Target, a DUF2383 domain-containing protein from the Terrabacteria group: MVEEKELIKHIYKDSEMGSYTIEVLLKDLKDKDNKIKKYAQELLNQYQEFTKRSKEYLKCDELPKVGRLNKVGARIGINKEIEEDNSDSRIADMLIKGLSMGSIDMEKKIVDYKNVAGKDSLRLASDFQNFQKAAIEKLKEYL

Starting minibinder, 63 residues: MSDDDDDDDDDEFSDISEDEFLKLLSKLLSNSSNSSYAFWYIFWISLDLDDDELIEFLYRLVQ

The predicted pose of the binder on its target:
């Protein structure tokens, strides 16, 4: 259904943006000994897995793209944040805030689509939100 | 002395959007400690906006 594909496309774009965001962060931390780097790599792997799972439901010409300026803006913002304060605590705070807003958005979408989306799509959405929530809880350990 | 600067070329920039985006972003990031929080939120909630729509969105936020 068209609504089901919109839910999947959202998860694809969110996870793709998450992957890009963590890649930029890890690049900025490449020569630093932050303890959070190991967990950030796990976050990257999980985002990439959700991108892969979402892609399985979409045709090649249906794959949405994250805008170029969205990526440029995220890169500049992350670079500036790390330049000002590259502590694990500050990085965790930044990531928790982003994941929290993403988790709220996913909750709204699950509620909105629960009567029109298929079970596989709703399971994918629930799994993605559970990932966001688990990431928030794990990131609190670095505050 | 040659003073043939190409000043008349600048007035046709209908698409200096990246430069304007960077100026708007710089203004937004120069705000107080809440700027890093608002910054993540902006790019997350604007995933469905194209580049021109994003620039207009930032322009309104900077006001």
């Amino acid at each position: 259904m068209v609504e089901e594909k919109e839910l999947i496309k959202h998860i694809y774009k969110d996870s793709e943006m998450g992957s890009y965001t963590i890649e930029v962060l890890l690049k900025d931390l490449k020569d630093k000994d932050n303890k959070i780097k190991k967990y950030a790599q796990e976050l990257l792997n999980q985002y990439q897995e959700f991108t892969k799972r979402s892609k399985e439901y979409l045709k090649c010409d249906e794959l949405p793209k994250v805008g170029r300026l969205n990526k440029v803006g995220a890169r500049i913002g992350i670079n500036k944040e790390i330049e000002e304060d590259n502590s694990d605590s500050r990085i965790a705070d930044m990531l928790i805030k982003g994941l929290s807003m993403g988790s709220i958005d996913m909750e709204k979408k699950i509620v909105d689509y629960k009567n029109v989306a298929g079970k596989d799509s709703l399971r994918l959405a629930s799994d993605f939100q559970n990932f966001q929530k688990a990431a928030i809880e794990k990131l609190k350990e670095y505050l | 002395m040659s003073d043939d600067d190409d000043d008349d070329d600048d007035d046709e920039f209908s698409d200096i959007s990246e430069d304007e985006f960077l100026k708007l972003l710089s203004k937004l990031l120069s705000n107080s400690s809440n700027s890093s929080y608002a910054f993540w939120y902006i790019f997350w909630i604007s995933l469905d906006l194209d580049d021109d729509e994003l620039i207009e969105f930032l322009y309104r936020l900077v006001q």

The site is mostly helical, with a hydrophobic stretch at target L69, V72 and I76, methionines M17, M94 and M101, and glycines such as G73 and G98 that leave backbone exposed. It also includes the charged K13, R68, K80 and E81. Binder helix 2 lies along the hydrophobic stretch, helix 3 supplies a cluster of aromatic side chains, and helix 4 meets target L69.

All structures and outcomes here come from structure prediction, and no binding has been measured. Mutations are always in the binder, and each design is compared with its parent, the best design up to that point.

Design 1 makes S36T, L47E and D48I in helix 3. In the parent, S36 grazes target E81 and R90, L47 rests on target M17 and V66, and D48 forms a salt bridge with target K13. Introduce these mutations and what you get is a predicted decline in binding. No reliable pose emerges, so the new contacts are unknown. A carboxylate may be a poor match for the nonpolar surface that leucine covers.

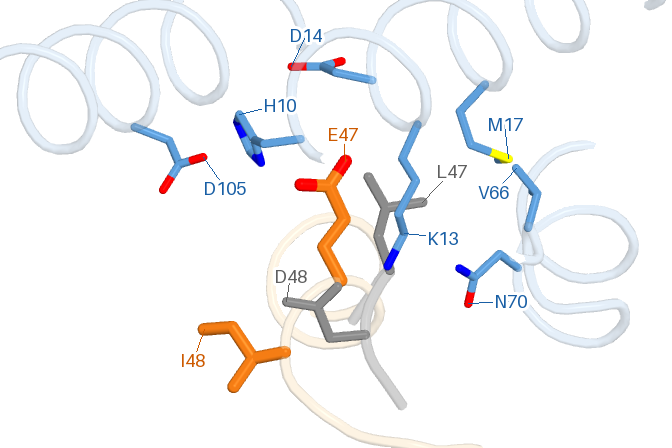
L47E and D48I near target K13, M17 and V66, with old side chains in gray, new ones in orange and target residues in blue. Here and below, any dashes link polar atoms that lie close in one sampled model; the description keeps to bonds found in a majority of the models.

Design 2 pairs F21I in helix 2 with D51K in helix 4. F21 covers target L69, V72 and G73, while D51 touches L69 and hydrogen-bonds to its backbone. Flagging this pair: probably far looser than the parent, by prediction. The binder cannot be placed with confidence. Isoleucine offers less surface than the ring, and lysine's side chain cannot accept a hydrogen bond, so either could be responsible.

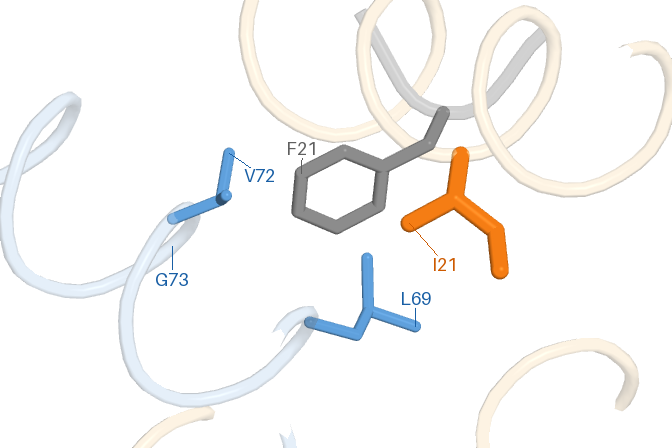
F21I beside target L69, V72 and G73.

Design 3 combines L25K, Y41K and D51I. L25 in helix 2 leans on target I76, Y41 in helix 3 skims target M101, and D51 bonds to the target L69 backbone. Computed for this set: much weaker binding, with no dependable pose. Placing a charge against I76 and removing the hydrogen-bonding group at position 51 are both plausible costs.

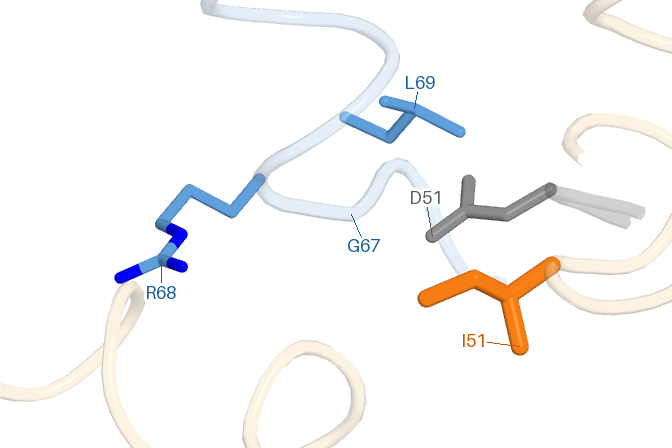
D51I beside target G67, R68 and L69.

Design 4 carries E18Y, Y41V and F43E. E18 in helix 2 pairs with target R68, Y41 brushes target M101, and F43 in helix 3 lies against target N70 and G73. Introduce the three and predicted binding hardly shifts. Y18 meets target V72, V41 stays marginal, and E43 hydrogen-bonds to the target A74 backbone. The new contacts may offset the lost salt bridges at binder positions 18 and 48. The parent stays.

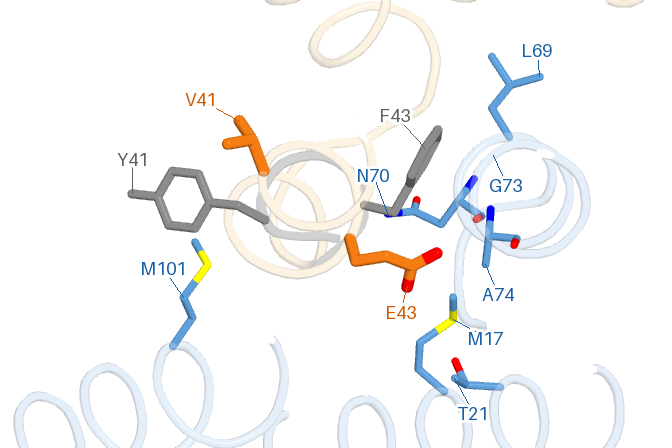
F43E and Y41V with target N70, G73, A74 and M101.

Design 5 tries D15R, D48E and D51Q. D15 in helix 2 has no lasting contact, D48 pairs with target K13, and D51 holds the target L69 backbone. Flagging these mutations: probably indistinguishable from the parent in modelled binding. E48 keeps the salt bridge and R15 stays free. Q51 retains the backbone bond, touches target G67 and hydrogen-bonds to target N70, but the added contacts bring no net gain and the set is not kept.

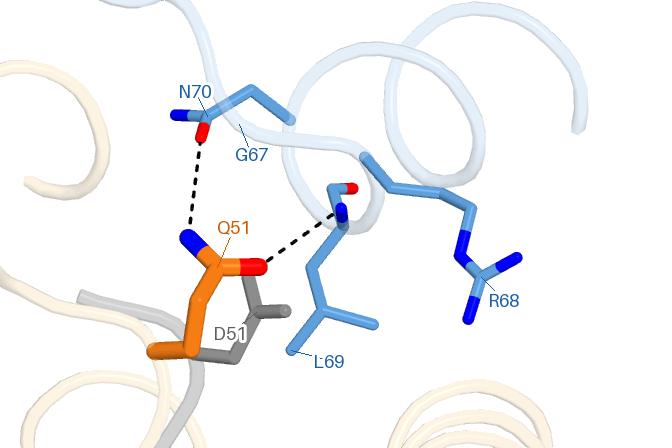
D51Q with target G67, R68, L69 and N70.

Design 6 joins W44Y to D51Q. W44 in helix 3 hydrogen-bonds to target D14 and sits on target G98, while D51 engages target L69. Computed for the pair: much tighter binding, and this becomes the parent. Y44 hydrogen-bonds to the G98 backbone and lies along target M101, G102 and D105, while Q51 repeats its design 5 contacts. That comparison points toward tyrosine, whose hydroxyl seems suited to backbone exposed by glycine, although W44Y is never tested alone.

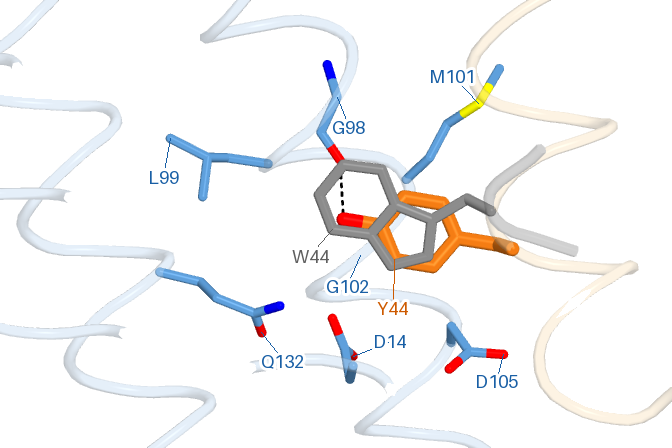
W44Y among target D14, G98, M101, G102 and D105.

Design 7 makes F21D, S36Y and W40L. F21 covers target L69 and G73, and S36 now hydrogen-bonds to target E81. W40 in helix 3 bonds to the target M94 backbone and spreads over K97, G98 and M101. Introduce these and the result is a steep predicted decline in binding. No trustworthy pose is found. Stripping large rings from mostly nonpolar surfaces is a likely cause.

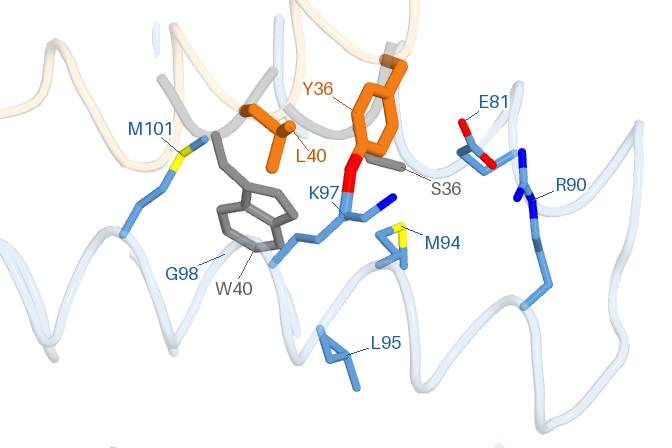
W40L and S36Y near target E81, R90, M94 and G98.

Design 8 brings together L29Q, S35E and Y44H. L29 in helix 2 rests on target K80, S35 in helix 3 bonds to target E81, and Y44 spans target G98 to D105. Flagging this set: predicted to be far looser than the parent. The binder shifts, Q29 and H44 make only glancing contact, and E35 has no stable partner. Histidine may be too short to replace tyrosine's backbone bond, and E35 may be repelled by E81.

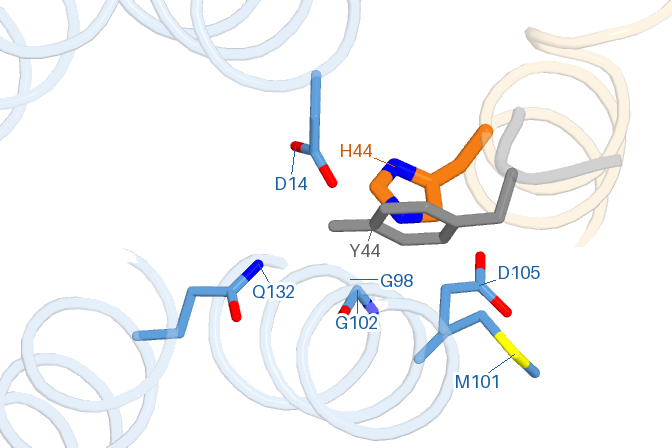
Y44H with target D14, G98, M101 and G102.

Design 9 has E18F, L29N and L47N. E18 pairs with target R68, L29 touches target K80, and L47 nestles among target H10, K13, D14 and M17. Computed for these mutations: weaker binding. In an altered pose, F18 reaches target L69 and V72, N29 only skims K80, and N47 bonds to the K13 backbone. Binder L22 and L25 come away from target I76, which may outweigh the new contacts.

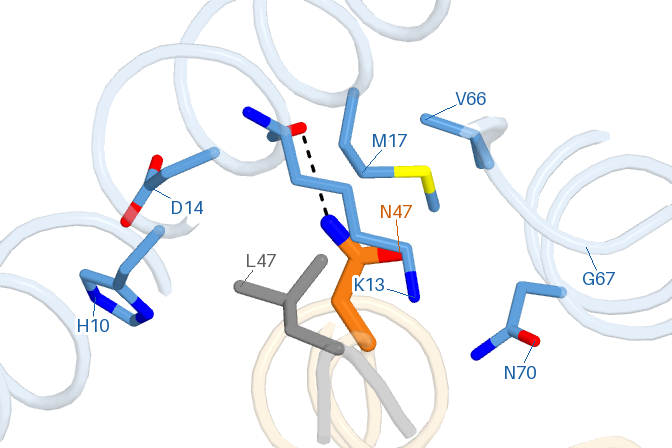
L47N among target H10, K13, D14 and M17.

Design 10 makes S30D and D48Q. S30 in helix 2 is just within reach of target K80, while D48 now bonds to target H10 and pairs with target K109. Introduce both and you get no real shift in predicted binding. D30 gains a salt bridge to K80 as Q48 gives up the one to K109, possibly an even trade. Neither is carried forward.

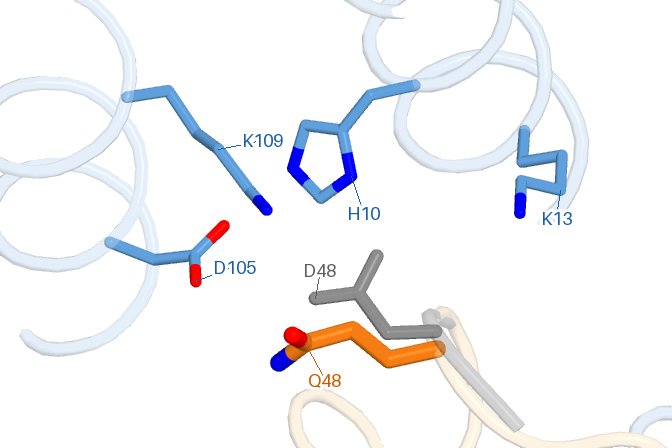
D48Q near target H10, K13, D105 and K109.

Design 11 combines D7G, F13I and F43Y. Loop residues D7 and F13 have no persistent contacts, and F43 rests on target M17. Flagging these three: probably tighter than the parent, as modelled, and all are carried forward. Y43 hydrogen-bonds to target T21 and the backbone of M17 and G18, while I13 reaches target L69 and binder D15 pairs with target R68. The hydroxyl plausibly anchors a ring that already fits, though the loop may contribute too.

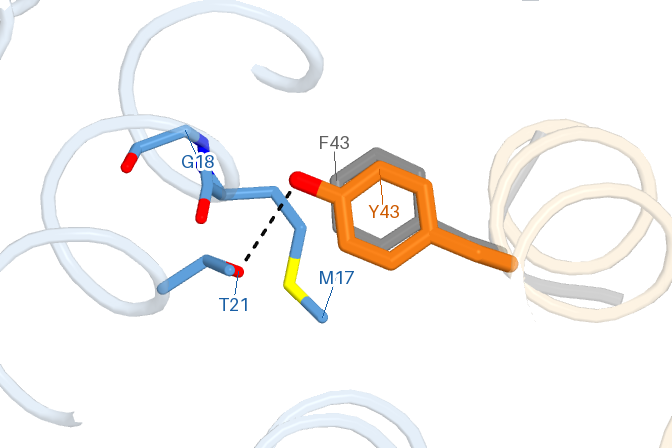
F43Y beside target M17, G18 and T21.

Design 12 tries D10N, E18D and F39Y. D10 in helix 1 pairs with target K65, E18 contacts target R68 and L69, and F39 in helix 3 covers target A74, G77 and I78. Computed for this design: weaker binding to the target. N10 loses its salt bridge, D18 keeps R68 but leaves L69, and Y39 loses I78. Its hydroxyl finds no partner, so this nonpolar patch may prefer phenylalanine.

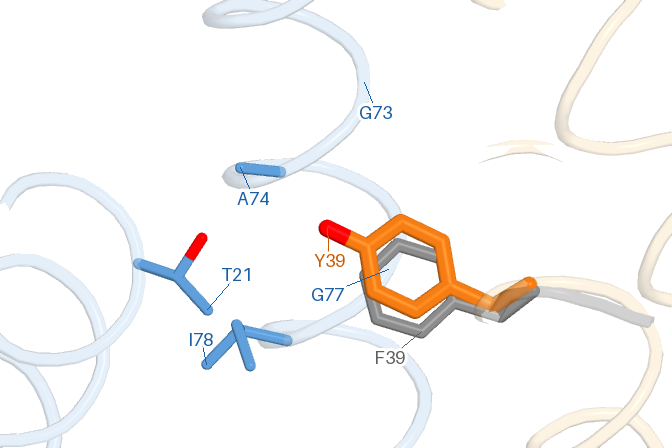
F39Y with target A74, G77 and I78.

Design 13 pairs E18P with S36Y. E18 holds target R68 and L69, and S36 hydrogen-bonds to target E81. Introduce the two and predicted binding falls sharply. P18 makes no sustained contact. Y36 lies across target E81, M94 and K97 and bonds to target R90 and D93, but no longer to E81. Proline may disturb helix 2, or the bulky ring may cost more than its contacts suggest.

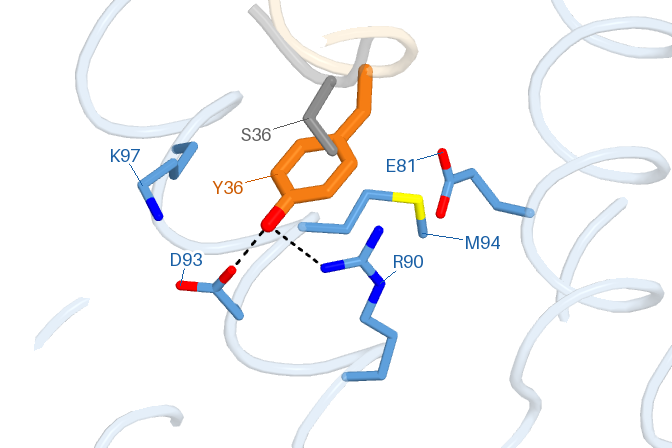
S36Y among target E81, R90, D93, M94 and K97.

Design 14 carries D11W, L29E and W40L. D11 in helix 1 grazes target R68, L29 meets target K80, and W40 covers target M94, K97, G98 and M101. Flagging this combination: expected to be much looser than the parent. The pose moves, and although E29 forms a salt bridge with K80, neither W11 nor L40 holds the target. As in design 7, leucine appears unable to fill the indole's place.

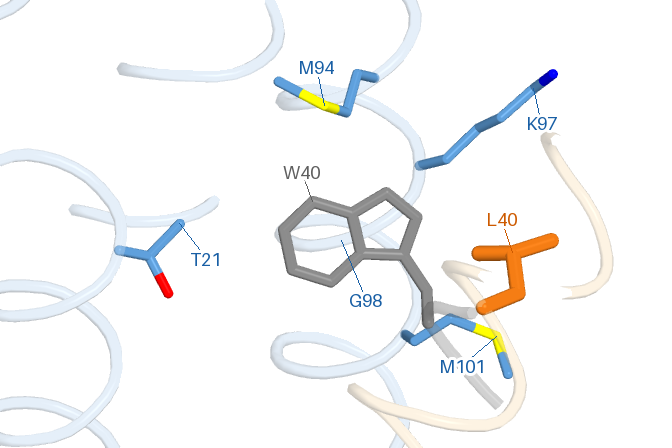
W40L near target M94, K97, G98 and M101.

Design 15 makes D48A and Q51M. D48 pairs with target K109 but sits near the like-charged target D105. Q51 hydrogen-bonds to target N70 and the backbone of R68 and L69. Computed for the two: much weaker binding. A48 merely brushes target K13, and M51 touches L69 without those bonds. Since design 10 tolerates losing the K109 bridge, the missing glutamine amide is the likelier cause.

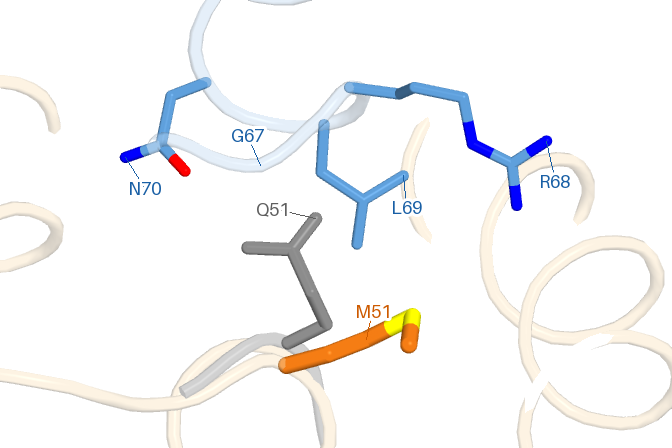
Q51M with target G67, R68, L69 and N70.

Design 16 has L22A, S26R and S35P. In helix 2, L22 lies on target V72 and I76, and S26 skims I76. S35 bonds to target E81. Introduce these and what you get is a predicted improvement in binding, giving a new parent. R26 settles against I76, A22 and P35 make only faint contact, and binder L54 regains target L69. Arginine's long chain may stand in for leucine, and proline may suit the start of helix 3, but the contacts do not clearly explain the gain.

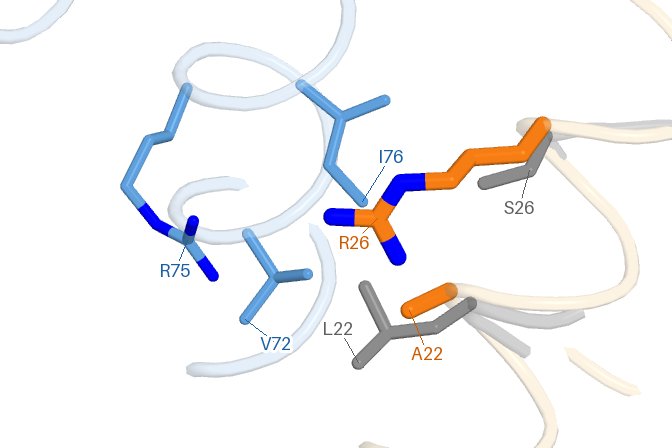
L22A and S26R beside target V72, R75 and I76.

Design 17 combines D3I and W40M. D3 is a loop residue with no regular target contact, and W40 bonds to the target M94 backbone while covering K97, G98 and M101. Flagging the pair: probably looser than the parent, by prediction. I3 stays unengaged. M40 still reaches M94, G98 and M101 but lacks the hydrogen bond and the K97 contact, suggesting that hydrophobicity alone is not enough here.

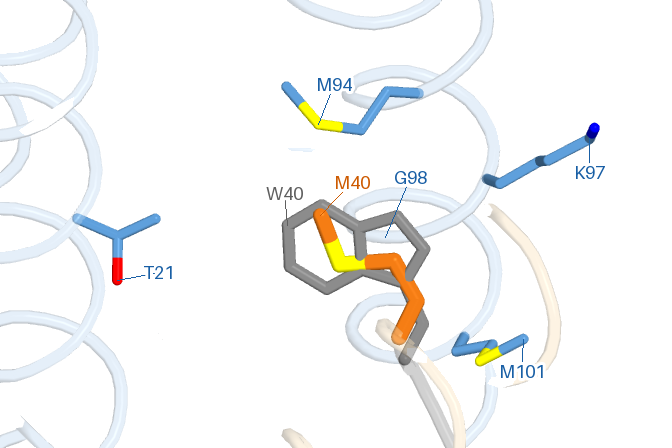
W40M among target M94, K97, G98 and M101.

Design 18 makes D15R, E18T and D52H. D15 and E18 both pair with target R68, E18 also touches target L69 and V72, and D52 in helix 4 has no stable contact. Computed for this set: essentially unaltered binding, so the parent stays. R15 only grazes R68, T18 rests on R68 and L69, and H52 remains free. These salt bridges seem dispensable, perhaps because water competes for the charges.

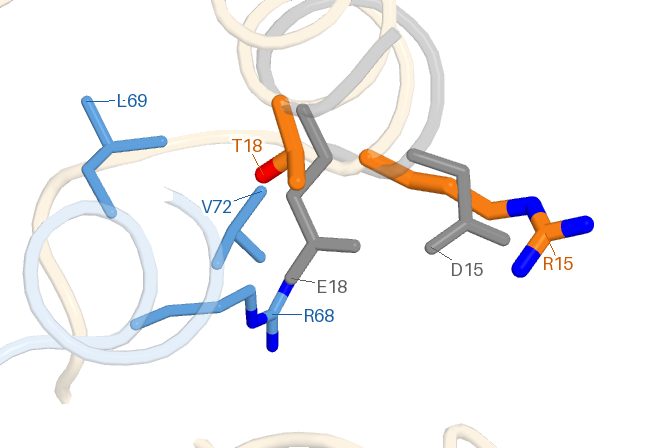
E18T and D15R near target R68, L69 and V72.

The best overall is design 16, which carries D7G, F13I, L22A, S26R, S35P, F43Y, W44Y and D51Q. It has a confidently modelled interface and is predicted to bind far better than the starting design.

Its sequence: MSDDDDGDDDDEISDISEDEFAKLLRKLLSNSSNPSYAFWYIYYISLDLDQDELIEFLYRLVQ

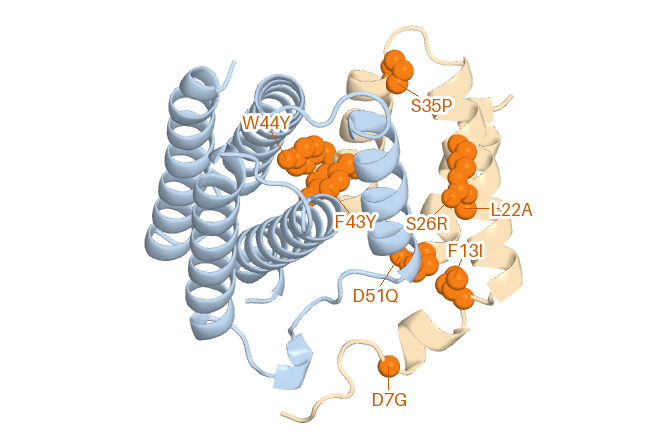
The whole final complex, with the target in pale blue, the binder in pale orange and side chains that differ from the start as orange spheres.

Against this target, the predictions favor an aromatic face on binder helix 3 that both covers the surface and hydrogen-bonds to exposed backbone. That means tryptophan at 40 against target M94, tyrosine at 44 against target G98, and tyrosine at 43 against target M17, G18 and T21. In helix 4 they favor glutamine at 51, whose amide engages target R68 to N70. Nonpolar residues complete the interface: binder F21, L25 and F39 along target L69 to I78, binder L47 on target M17, and binder I13, L54 and I55 around target L69. A small serine at 36 suits target E81.

The predictions disfavor designs that shrink W40 or Y44, put lysine or a nonpolar residue at 51, enlarge S36, or make positions 21, 25 or 47 polar. Designs with polar replacements for L29 also fare worse and shift pose. Salt bridges at binder 15, 18 and 48 look more negotiable, though proline at 18 is best avoided. Every design changes several residues at once, so these preferences are inferences, best supported where they recur, at positions 40 and 51.